The target is glutamate 5-kinase from Moraxella.

Target sequence: MNNEITNEIATAFDSDLKDAVKPFTGERNSVLNGGLDDWLGESINTATAHYSGRGVFSRFSAKEVNDTILASDVKLICLQSEVSDTPQIDDVINGFRVVAINKDPADVSYTIQLRQV

Starting nanobody (VHH), numbered sequentially along the chain: QVQLQESGGGLVQPGGSLRLSCIASGRTSEIDYMGWFRQVPGKERTFVSGINVDRGITYYVNSVKGRFTISRDRAKNTVYLQMNSLKPEDTAVYYCAADLKGSTELYWGQGTQVTVSS

Predicted structure:
């Protein structure tokens, strides 16, 4: 089920909706783990991780805006298979700070709340 | 067994650019990470940049962030380090390194000299 839903969404991303799908990069400072302890030799807070993905950037609707979702926030929807790492709160995606990450009930996509830094 | 061969080092003026290459051969399917370290005579090797081979996640020490870009060509088992806006402080021997899945030790290339001097 998840594979078929993921394939259908990926097909939509690659077909008639490809102008709406944009590449993005994510950045995480102070990487704590990732199999890099031998590489860094020191505290990993002196290194940054970068990942990439594709997704659709949009706005939150007026009914979605509240005390925690600002009208100026950006909504990023992407397939989990289209992102090279798992996004985390306080990551920076295309210059915006990740404020929240939600998954759909089928666990195949992310809905990411982004905020101007 | 993995063998690493660096190339692309040289002498460049401050503000210039160089592109380092590292070709891996041997049991390359077991490589987990590849990347670059650098060493100034009399000091320890220090991490510069790395890439997770399967996921493509890239890592940079803060002193090179925004100036250096690591990338790879999976078909050629090659990792590149594009070094822009070079500073005299970047002068060092640059070593390619690879970490194999399940290994606790790194494989090293022979090194390539980068000299940034006015």
């Amino acid at each position: 089920m998840n594979n078929e839903i993921t394939n259908e969404i990926a097909t939509a991303f690659d077909s008639d909706l490809k102008d709406a799908v944009k590449p993005f990069t994510g950045e995480r400072n102070s990487v704590l783990n990732g199999g890099l302890d031998d590489w860094l030799g020191e505290s990993i807070n002196t290194a940054t991780a970068h990942y990439s993905g594709r997704g659709v950037f949009s706005r939150f609707s007026a009914k979605e805006v509240n005390d925690t979702i600002l009208a100026s926030d950006v909504k990023l929807i992407c397939l989990q298979s289209e992102v090279s790492d798992t996004p985390q709160i306080d990551d920076v995606i295309n210059g915006f700070r990740v404020v929240a990450i939600n998954k759909d009930p089928a666990d195949v996509s992310y809905t990411i709340q982004l905020r101007q830094v | 067994q993995v063998q690493l061969q660096e190339s692309g080092g040289g002498l460049v003026q401050p503000g210039g650019s160089l592109r380092l290459s590292c070709i891996a051969s041997g049991r390359t399917s077991e490589i987990d990470y590849m990347g670059w370290f650098r060493q100034v005579p009399g000091k320890e090797r220090t991490f510069v940049s790395g890439i997770n081979v399967d996921r493509g996640i890239t890592y940079y020490v803060n002193s090179v962030k925004g100036r250096f870009t690591i990338s790879r060509d999976r078909a050629k088992n090659t990792v590149y380090l594009q070094m822009n806006s070079l500073k005299p402080e970047d002068t060092a021997v640059y070593y390619c390194a690879a970490d194999l899945k399940g290994s606790t030790e790194l494989y090293w290339g022979q090194g390539t000299q980068v000299t940034v001097s006015s």

All structures and binding effects described here are computed predictions, and none has been measured experimentally.

The R55F mutant, altered in CDR2, is a poorer predicted binder than the starting design. Binder Arg55 donates a hydrogen bond to the backbone of Ser84 in a target loop, which a phenyl ring cannot do. Losing this bond may explain the result, although the mutant cannot be placed reliably on the target. The starting design remains the current lead.

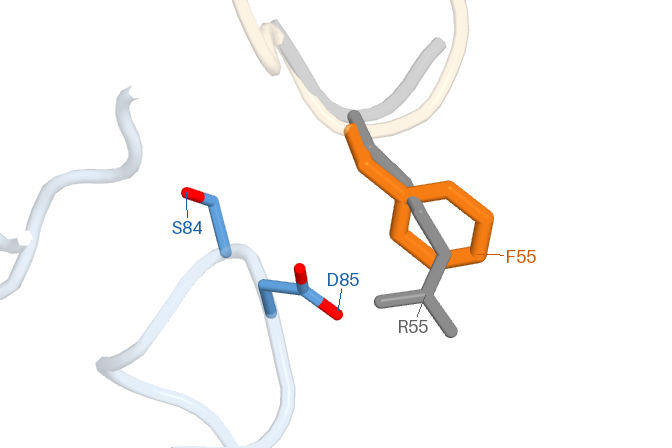
R55F laid onto the earlier pose near target Ser84 and Asp85, with the old side chain in gray, the new one in orange and target residues in blue. Dashes in these pictures mark polar contacts in a single prediction; the text counts only contacts that most of the models share.

The CDR3 replacement D99H is predicted to stabilize the complex and is carried forward. Binder Asp99 lies against Trp39 in a target loop; His99 keeps that contact and adds a hydrogen bond to the same residue, while nearby packing rearranges. The bond may help, as may removing a negative charge from beside the largely nonpolar indole ring.

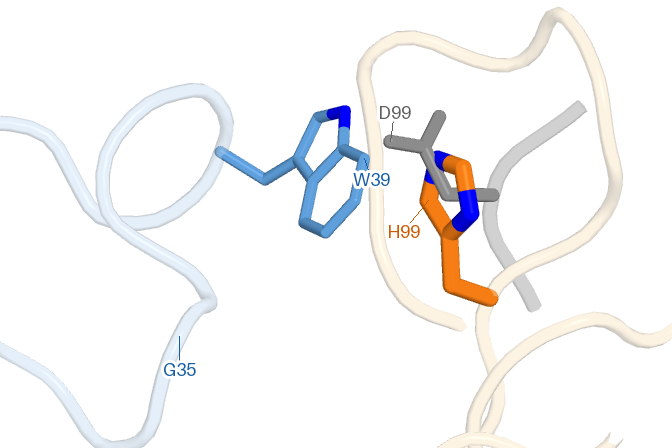
D99H beside target Gly35 and Trp39.

Y59F, in CDR2, ranks lower than the current lead. Binder Tyr59 contacts target Val31, Gly34, Gly35 and Ala49, whereas Phe59 keeps Val31 and Ala49 but trades the glycines for Leu36. Binder Tyr33 also loses its hydrogen bond to the target Gly34 backbone. Since the replacement removes only a hydroxyl, that group may help seat the ring against this glycine-rich loop.

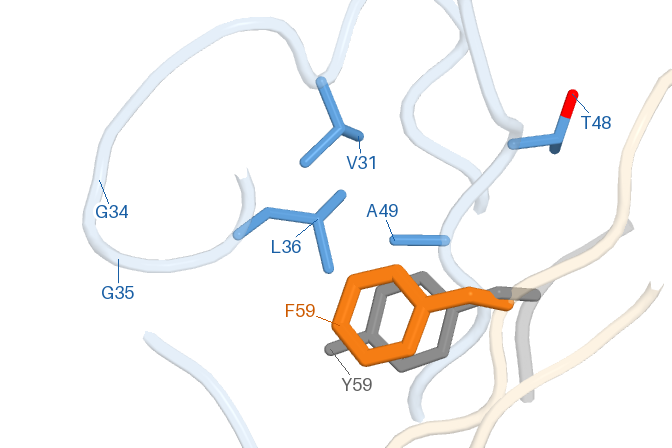
Y59F among target Val31, Gly34, Gly35, Leu36 and Ala49.

With Y59E, the nanobody is much less likely to bind, by the model. No dependable binding geometry emerges, so the contacts of binder Glu59 are unknown. A flexible, charged side chain is presumably a poor substitute for a ring resting on nonpolar target Val31 and Ala49.

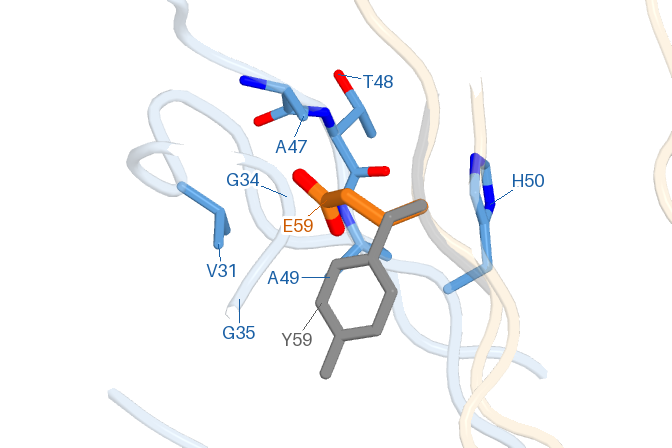
Y59E superimposed on the earlier pose, near target Val31, Gly34, Gly35 and Ala49.

The predicted effect of Y59D is strongly negative. This mutant also lacks a well-defined pose. Aspartate is probably too short to span target Val31, Gly34, Gly35 and Ala49 as tyrosine does, and its carboxylate would be costly to bury there. The current lead keeps Tyr59.

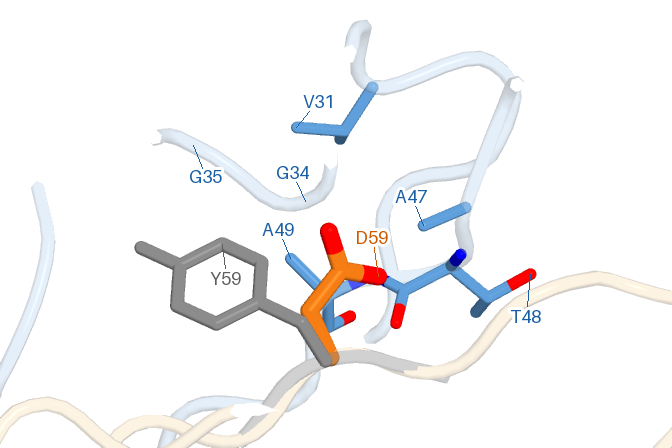
Y59D superimposed on the earlier pose, near target Val31, Gly34, Gly35 and Ala49.

The CDR1 mutant Y33F ranks about level with the current lead and is not adopted. Binder Tyr33 hydrogen-bonds to the target Gly34 backbone and touches Leu36; Phe33 instead lies against target Trp39 and Leu40. Binder Phe47 also gains contact with target Leu40, Ser43 and Ile44. The new packing appears to offset the lost interactions.

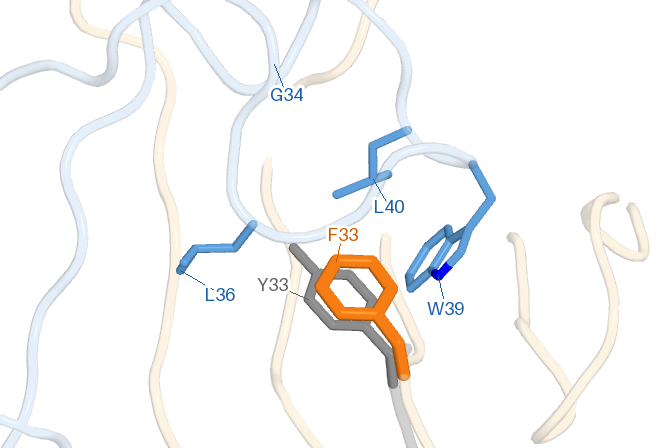
Y33F with target Gly34, Leu36, Trp39 and Leu40.

Y33K is predicted to destabilize the complex. The nanobody takes a different pose, in which its Lys33 contacts target Trp39 and Leu40 and forms a salt bridge with Glu42, giving up the tyrosine's contacts with Gly34 and Leu36. The ion pair apparently does not make up for the altered pose or for bringing a charge to a hydrophobic patch.

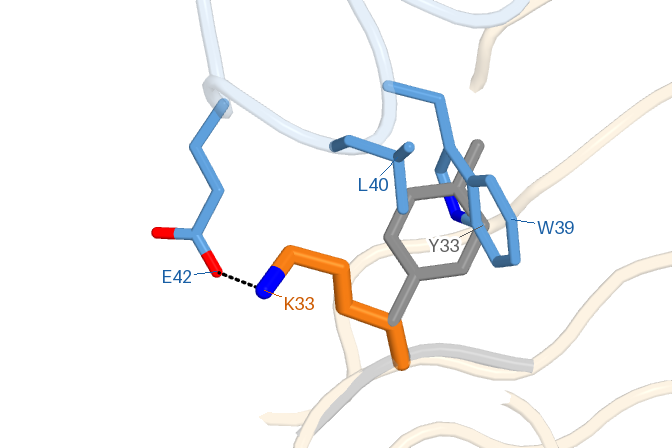
Y33K near target Trp39, Leu40 and Glu42, with the old binder laid onto the new pose.

The CDR3 double mutant H99V/S103V is a poorer predicted binder. Binder Val99 still touches target Trp39 but lacks the histidine's hydrogen bond. Binder Ser103 only grazes that tryptophan, and Val103 has no consistent partner. The bond from binder Tyr33 to target Gly34 also disappears. The cost cannot be assigned to either replacement alone, and neither is kept.

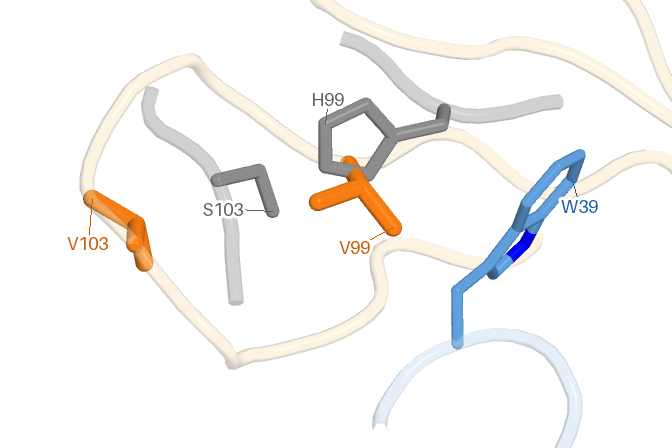
H99V and S103V around target Trp39.

T58W, in CDR2, ranks higher and becomes the current lead. Binder Thr58 pairs with target His50 through a main-chain hydrogen bond. Trp58 preserves this bond and spreads its indole over the target strand residues Thr25, His50, Tyr51 and Ser52, and covering this surface probably accounts for the gain. The pose also shifts: binder Tyr33 moves from target Gly34 and Leu36 to Trp39 and Leu40, and the backbone of binder Phe47 bonds to Ser43 in a target helix.

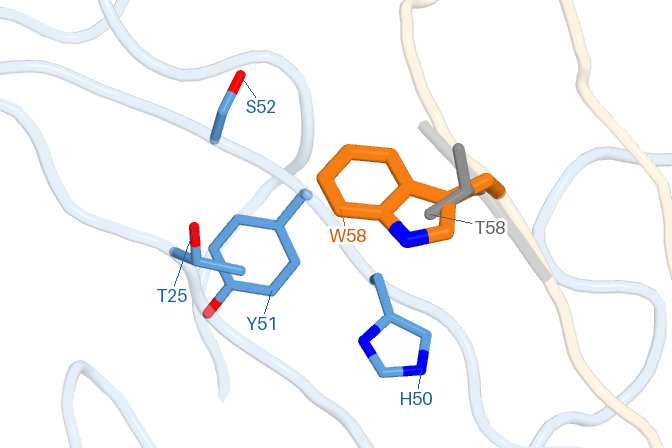
T58W with target Thr25, His50, Tyr51 and Ser52.

The W58M mutant is a much poorer predicted binder. Binder Met58 retains the main-chain bond and packing with target His50, but no longer reaches Thr25, Tyr51 or Ser52. A salt bridge between binder Arg55 and target Asp85 is lost as well. This suggests that hydrophobicity alone is insufficient and that the site favors a broad, rigid ring.

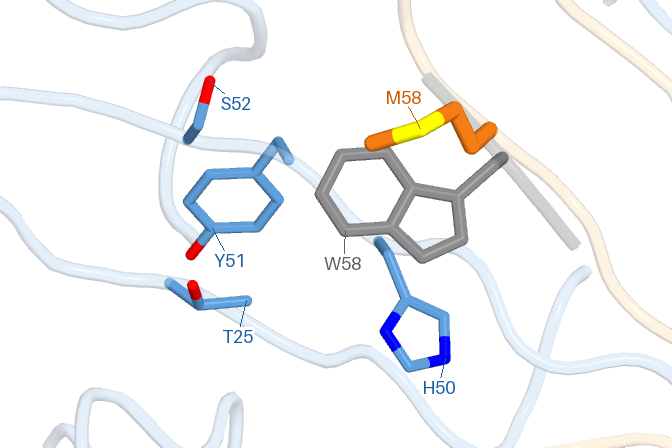
W58M with target Thr25, His50, Tyr51 and Ser52.

I57V, in CDR2, leaves predicted binding essentially unchanged. Both isoleucine and valine rest against Asp85 in a target loop, so the extra carbon of isoleucine seems to contribute little. The current lead retains Ile57.

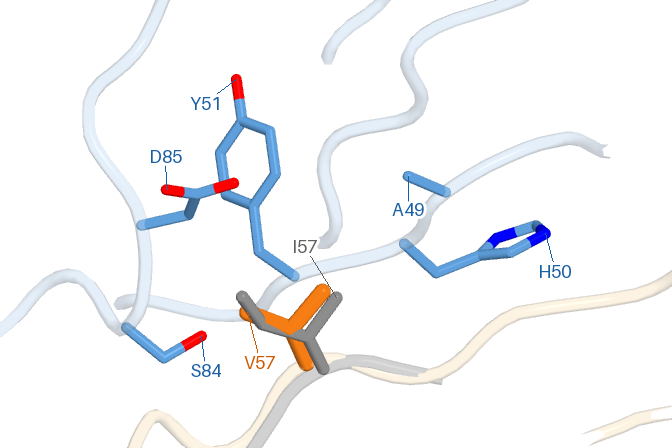
I57V near target Tyr51, Ser84 and Asp85.

For the CDR1 pair Y33F/G35L, the predicted effect is positive, and both replacements are carried forward. Binder Gly35 has no lasting contact with the target, whereas Leu35 reaches target Trp39. At binder position 33, the ring keeps target Trp39 and exchanges Leu40 for Leu36. Binder Val61 and Asn62 gain packing with target Thr46, while the bond from binder Phe47 to target Ser43 is lost. Y33F alone was neutral, which points to leucine filling empty space, but that comparison used an earlier lead and does not separate the two effects here.

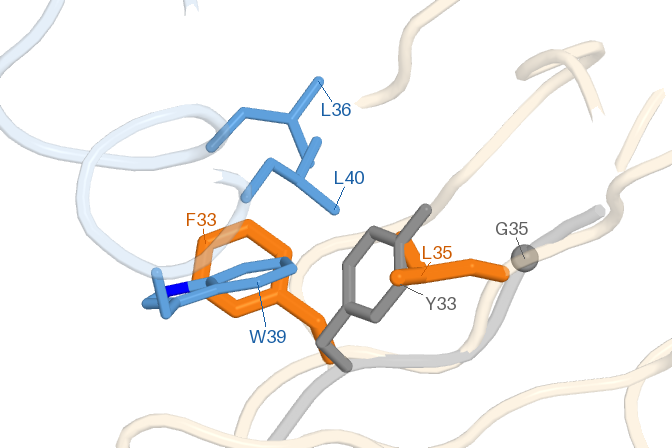
Y33F and G35L beside target Leu36, Trp39 and Leu40.

The H99M mutant is about as likely to bind as the current lead, by the model, and is not retained. Binder His99 contacts and hydrogen-bonds to target Trp39, while Met99 lies against target Gly35. The tryptophan is instead met by binder Phe37 and a backbone hydrogen bond from binder Thr104, and binder Tyr59 bonds to target Asn33. The histidine's bond thus appears dispensable when other contacts compensate.

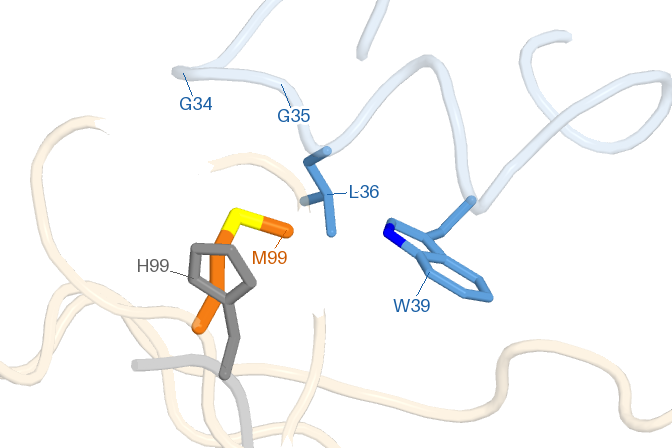
H99M near target Gly34, Gly35, Leu36 and Trp39.

F33I has a neutral predicted effect, and the current lead keeps Phe33. The binder's phenylalanine touches target Leu36 and Trp39, while isoleucine reaches only Leu36. An aromatic ring seems unnecessary at this position, where a branched hydrophobic side chain serves about equally well.

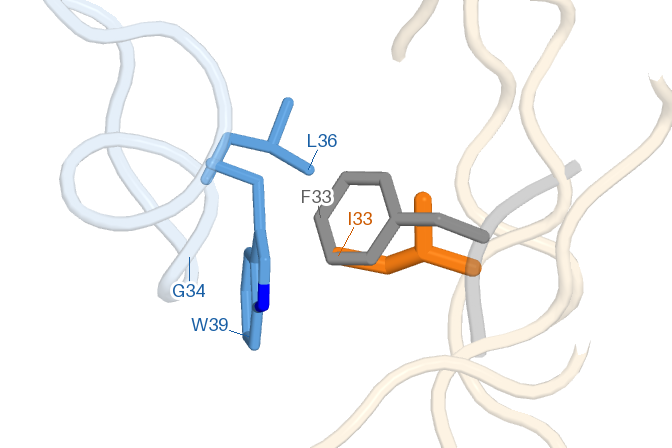
F33I near target Gly34, Leu36 and Trp39.

A97W, in CDR3, gives a better predicted binder and is incorporated into the current lead. Binder Ala97 makes no persistent target contact at this stage, whereas Trp97 extends to target Trp39. With no other contact changes apparent, the gain plausibly comes from enclosing the target's indole more fully with a large aromatic side chain.

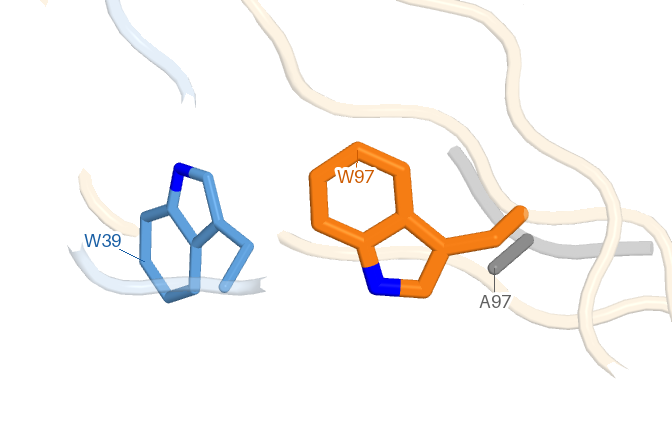
A97W beside target Trp39.

Together, I57F in CDR2 and L106Q in CDR3 are predicted to destabilize the complex greatly. Binder Phe57 keeps the isoleucine's contacts with target Ser84 and Asp85 and adds Tyr51. However, binder Arg55 loses its salt bridge to target Asp85, and binder Gly56 its backbone hydrogen bond to target Ser84. Binder Gln106 touches target Trp39, as leucine does. The bulkier ring may pry CDR2 from its polar partners, or the amide may suit the tryptophan poorly; this mutant cannot distinguish the two.

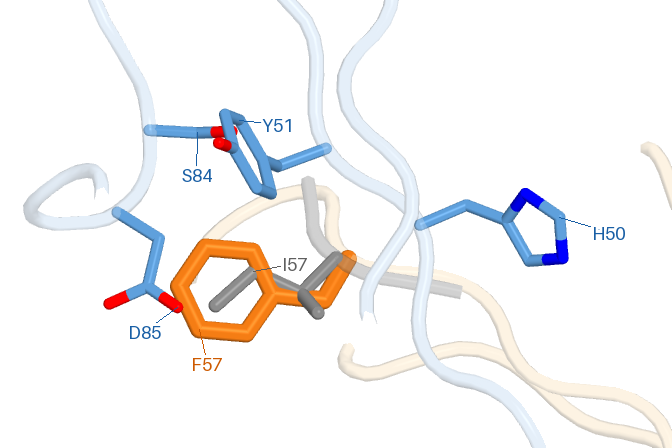
I57F among target His50, Tyr51, Ser84 and Asp85.

The L106T mutant ranks about the same as the current lead, which keeps Leu106. Either side chain contacts target Trp39, so this binder position appears to tolerate a smaller, somewhat more polar residue.

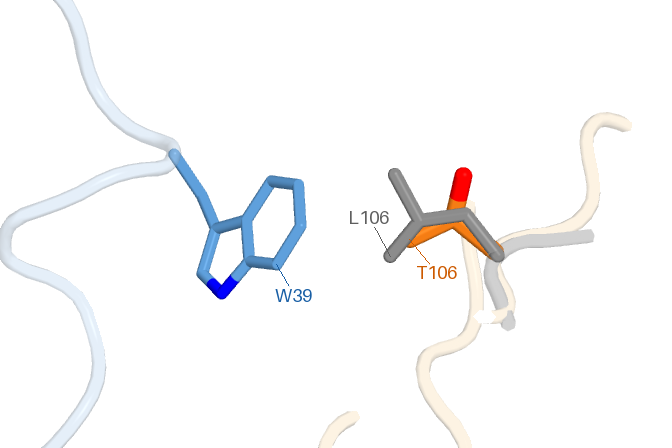
L106T beside target Trp39.

Combining L35I in CDR1 with H99L in CDR3 makes the nanobody far less likely to bind, by the model. Both binder positions keep their present partners, target Leu36 for residue 35 and target Trp39 for residue 99. Elsewhere, binder Trp97 separates from target Trp39 and binder Val61 from target Thr46, although binder Asn62 gains target Ala47. The altered side-chain shapes may disturb the fit around the tryptophan, but neither replacement can be singled out.

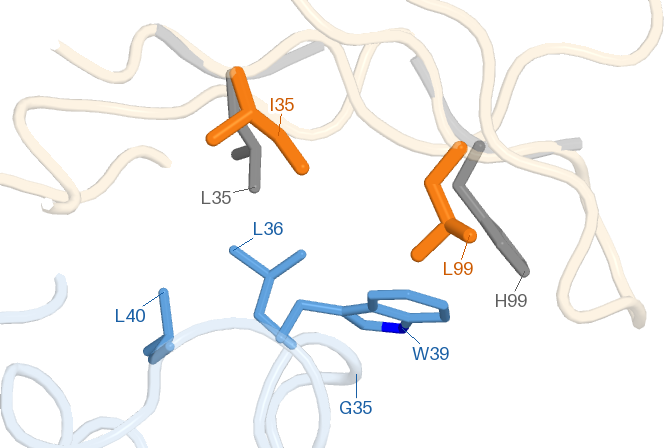
L35I and H99L with target Gly35, Leu36, Trp39 and Leu40.

Y59T ranks far lower than the current lead. Binder Tyr59 now sits against target Val31, Leu36 and Ala49, and the mutant's position on the target is too uncertain to assign contacts. Threonine is uncharged, so the result suggests that losing the large ring is damaging even when no charge is introduced.

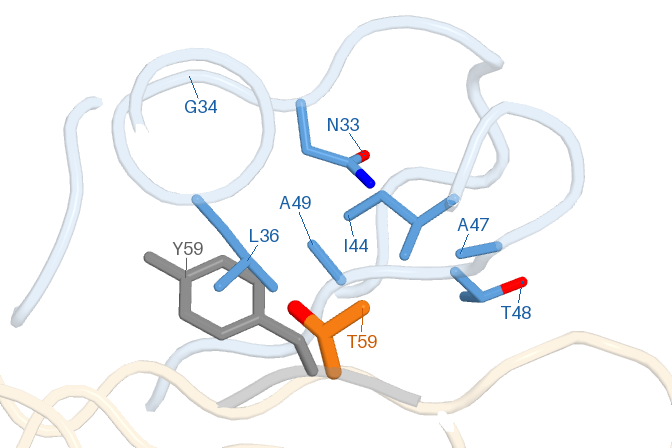
Y59T superimposed on the earlier pose, near target Asn33, Gly34, Leu36 and Ala49.

The best design overall carries Y33F, G35L, T58W, A97W and D99H. It is a far better predicted binder than the starting nanobody, and its interface is modelled with confidence.

Final sequence: QVQLQESGGGLVQPGGSLRLSCIASGRTSEIDFMLWFRQVPGKERTFVSGINVDRGIWYYVNSVKGRFTISRDRAKNTVYLQMNSLKPEDTAVYYCWAHLKGSTELYWGQGTQVTVSS

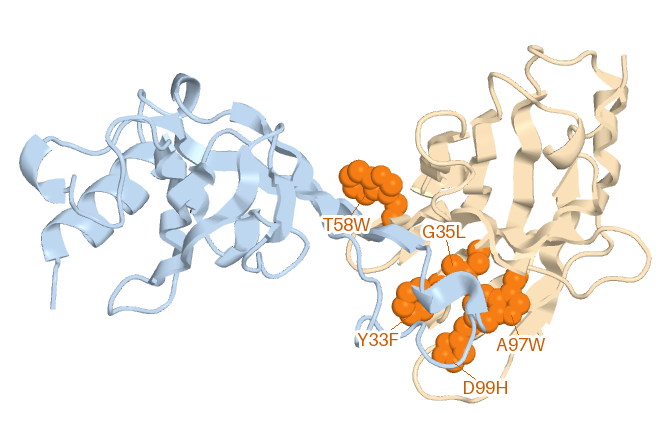
The final complex, with the target in pale blue, the binder in pale orange and side chains that differ from the start as orange spheres.

The predictions favor a binder that pairs its backbone with the target's Thr46–His50 segment and places large aromatic side chains alongside. Binder Trp58, Tyr60 and Asn62 supply main-chain bonds to target His50, Thr48 and Thr46, respectively, and binder Lys65 forms a salt bridge with target Glu27, although the framework positions remain untested. Binder position 58 favors tryptophan over threonine or methionine, apparently to cover target Thr25 and His50–Ser52. Binder position 59 favors tyrosine against target Val31, Leu36 and Ala49: phenylalanine ranks lower, and acidic residues or threonine far lower.

Around target Leu36 and Trp39, the predictions favor a well-fitted, largely hydrophobic surface, formed by binder Phe33, Leu35, Trp97, His99 and Leu106. The binder tolerates isoleucine at 33, methionine at 99 and threonine at 106 individually. Lysine at 33 and aspartate at 99 are best avoided, as are the pairs H99V/S103V and L35I/H99L, which suggest that shape matters as well as hydrophobicity.

At target Ser84 and Asp85, the predictions favor keeping the polar contacts of binder Arg55 and Gly56, with a compact isoleucine or valine at position 57, and avoiding both phenylalanine at 55 and the I57F/L106Q combination.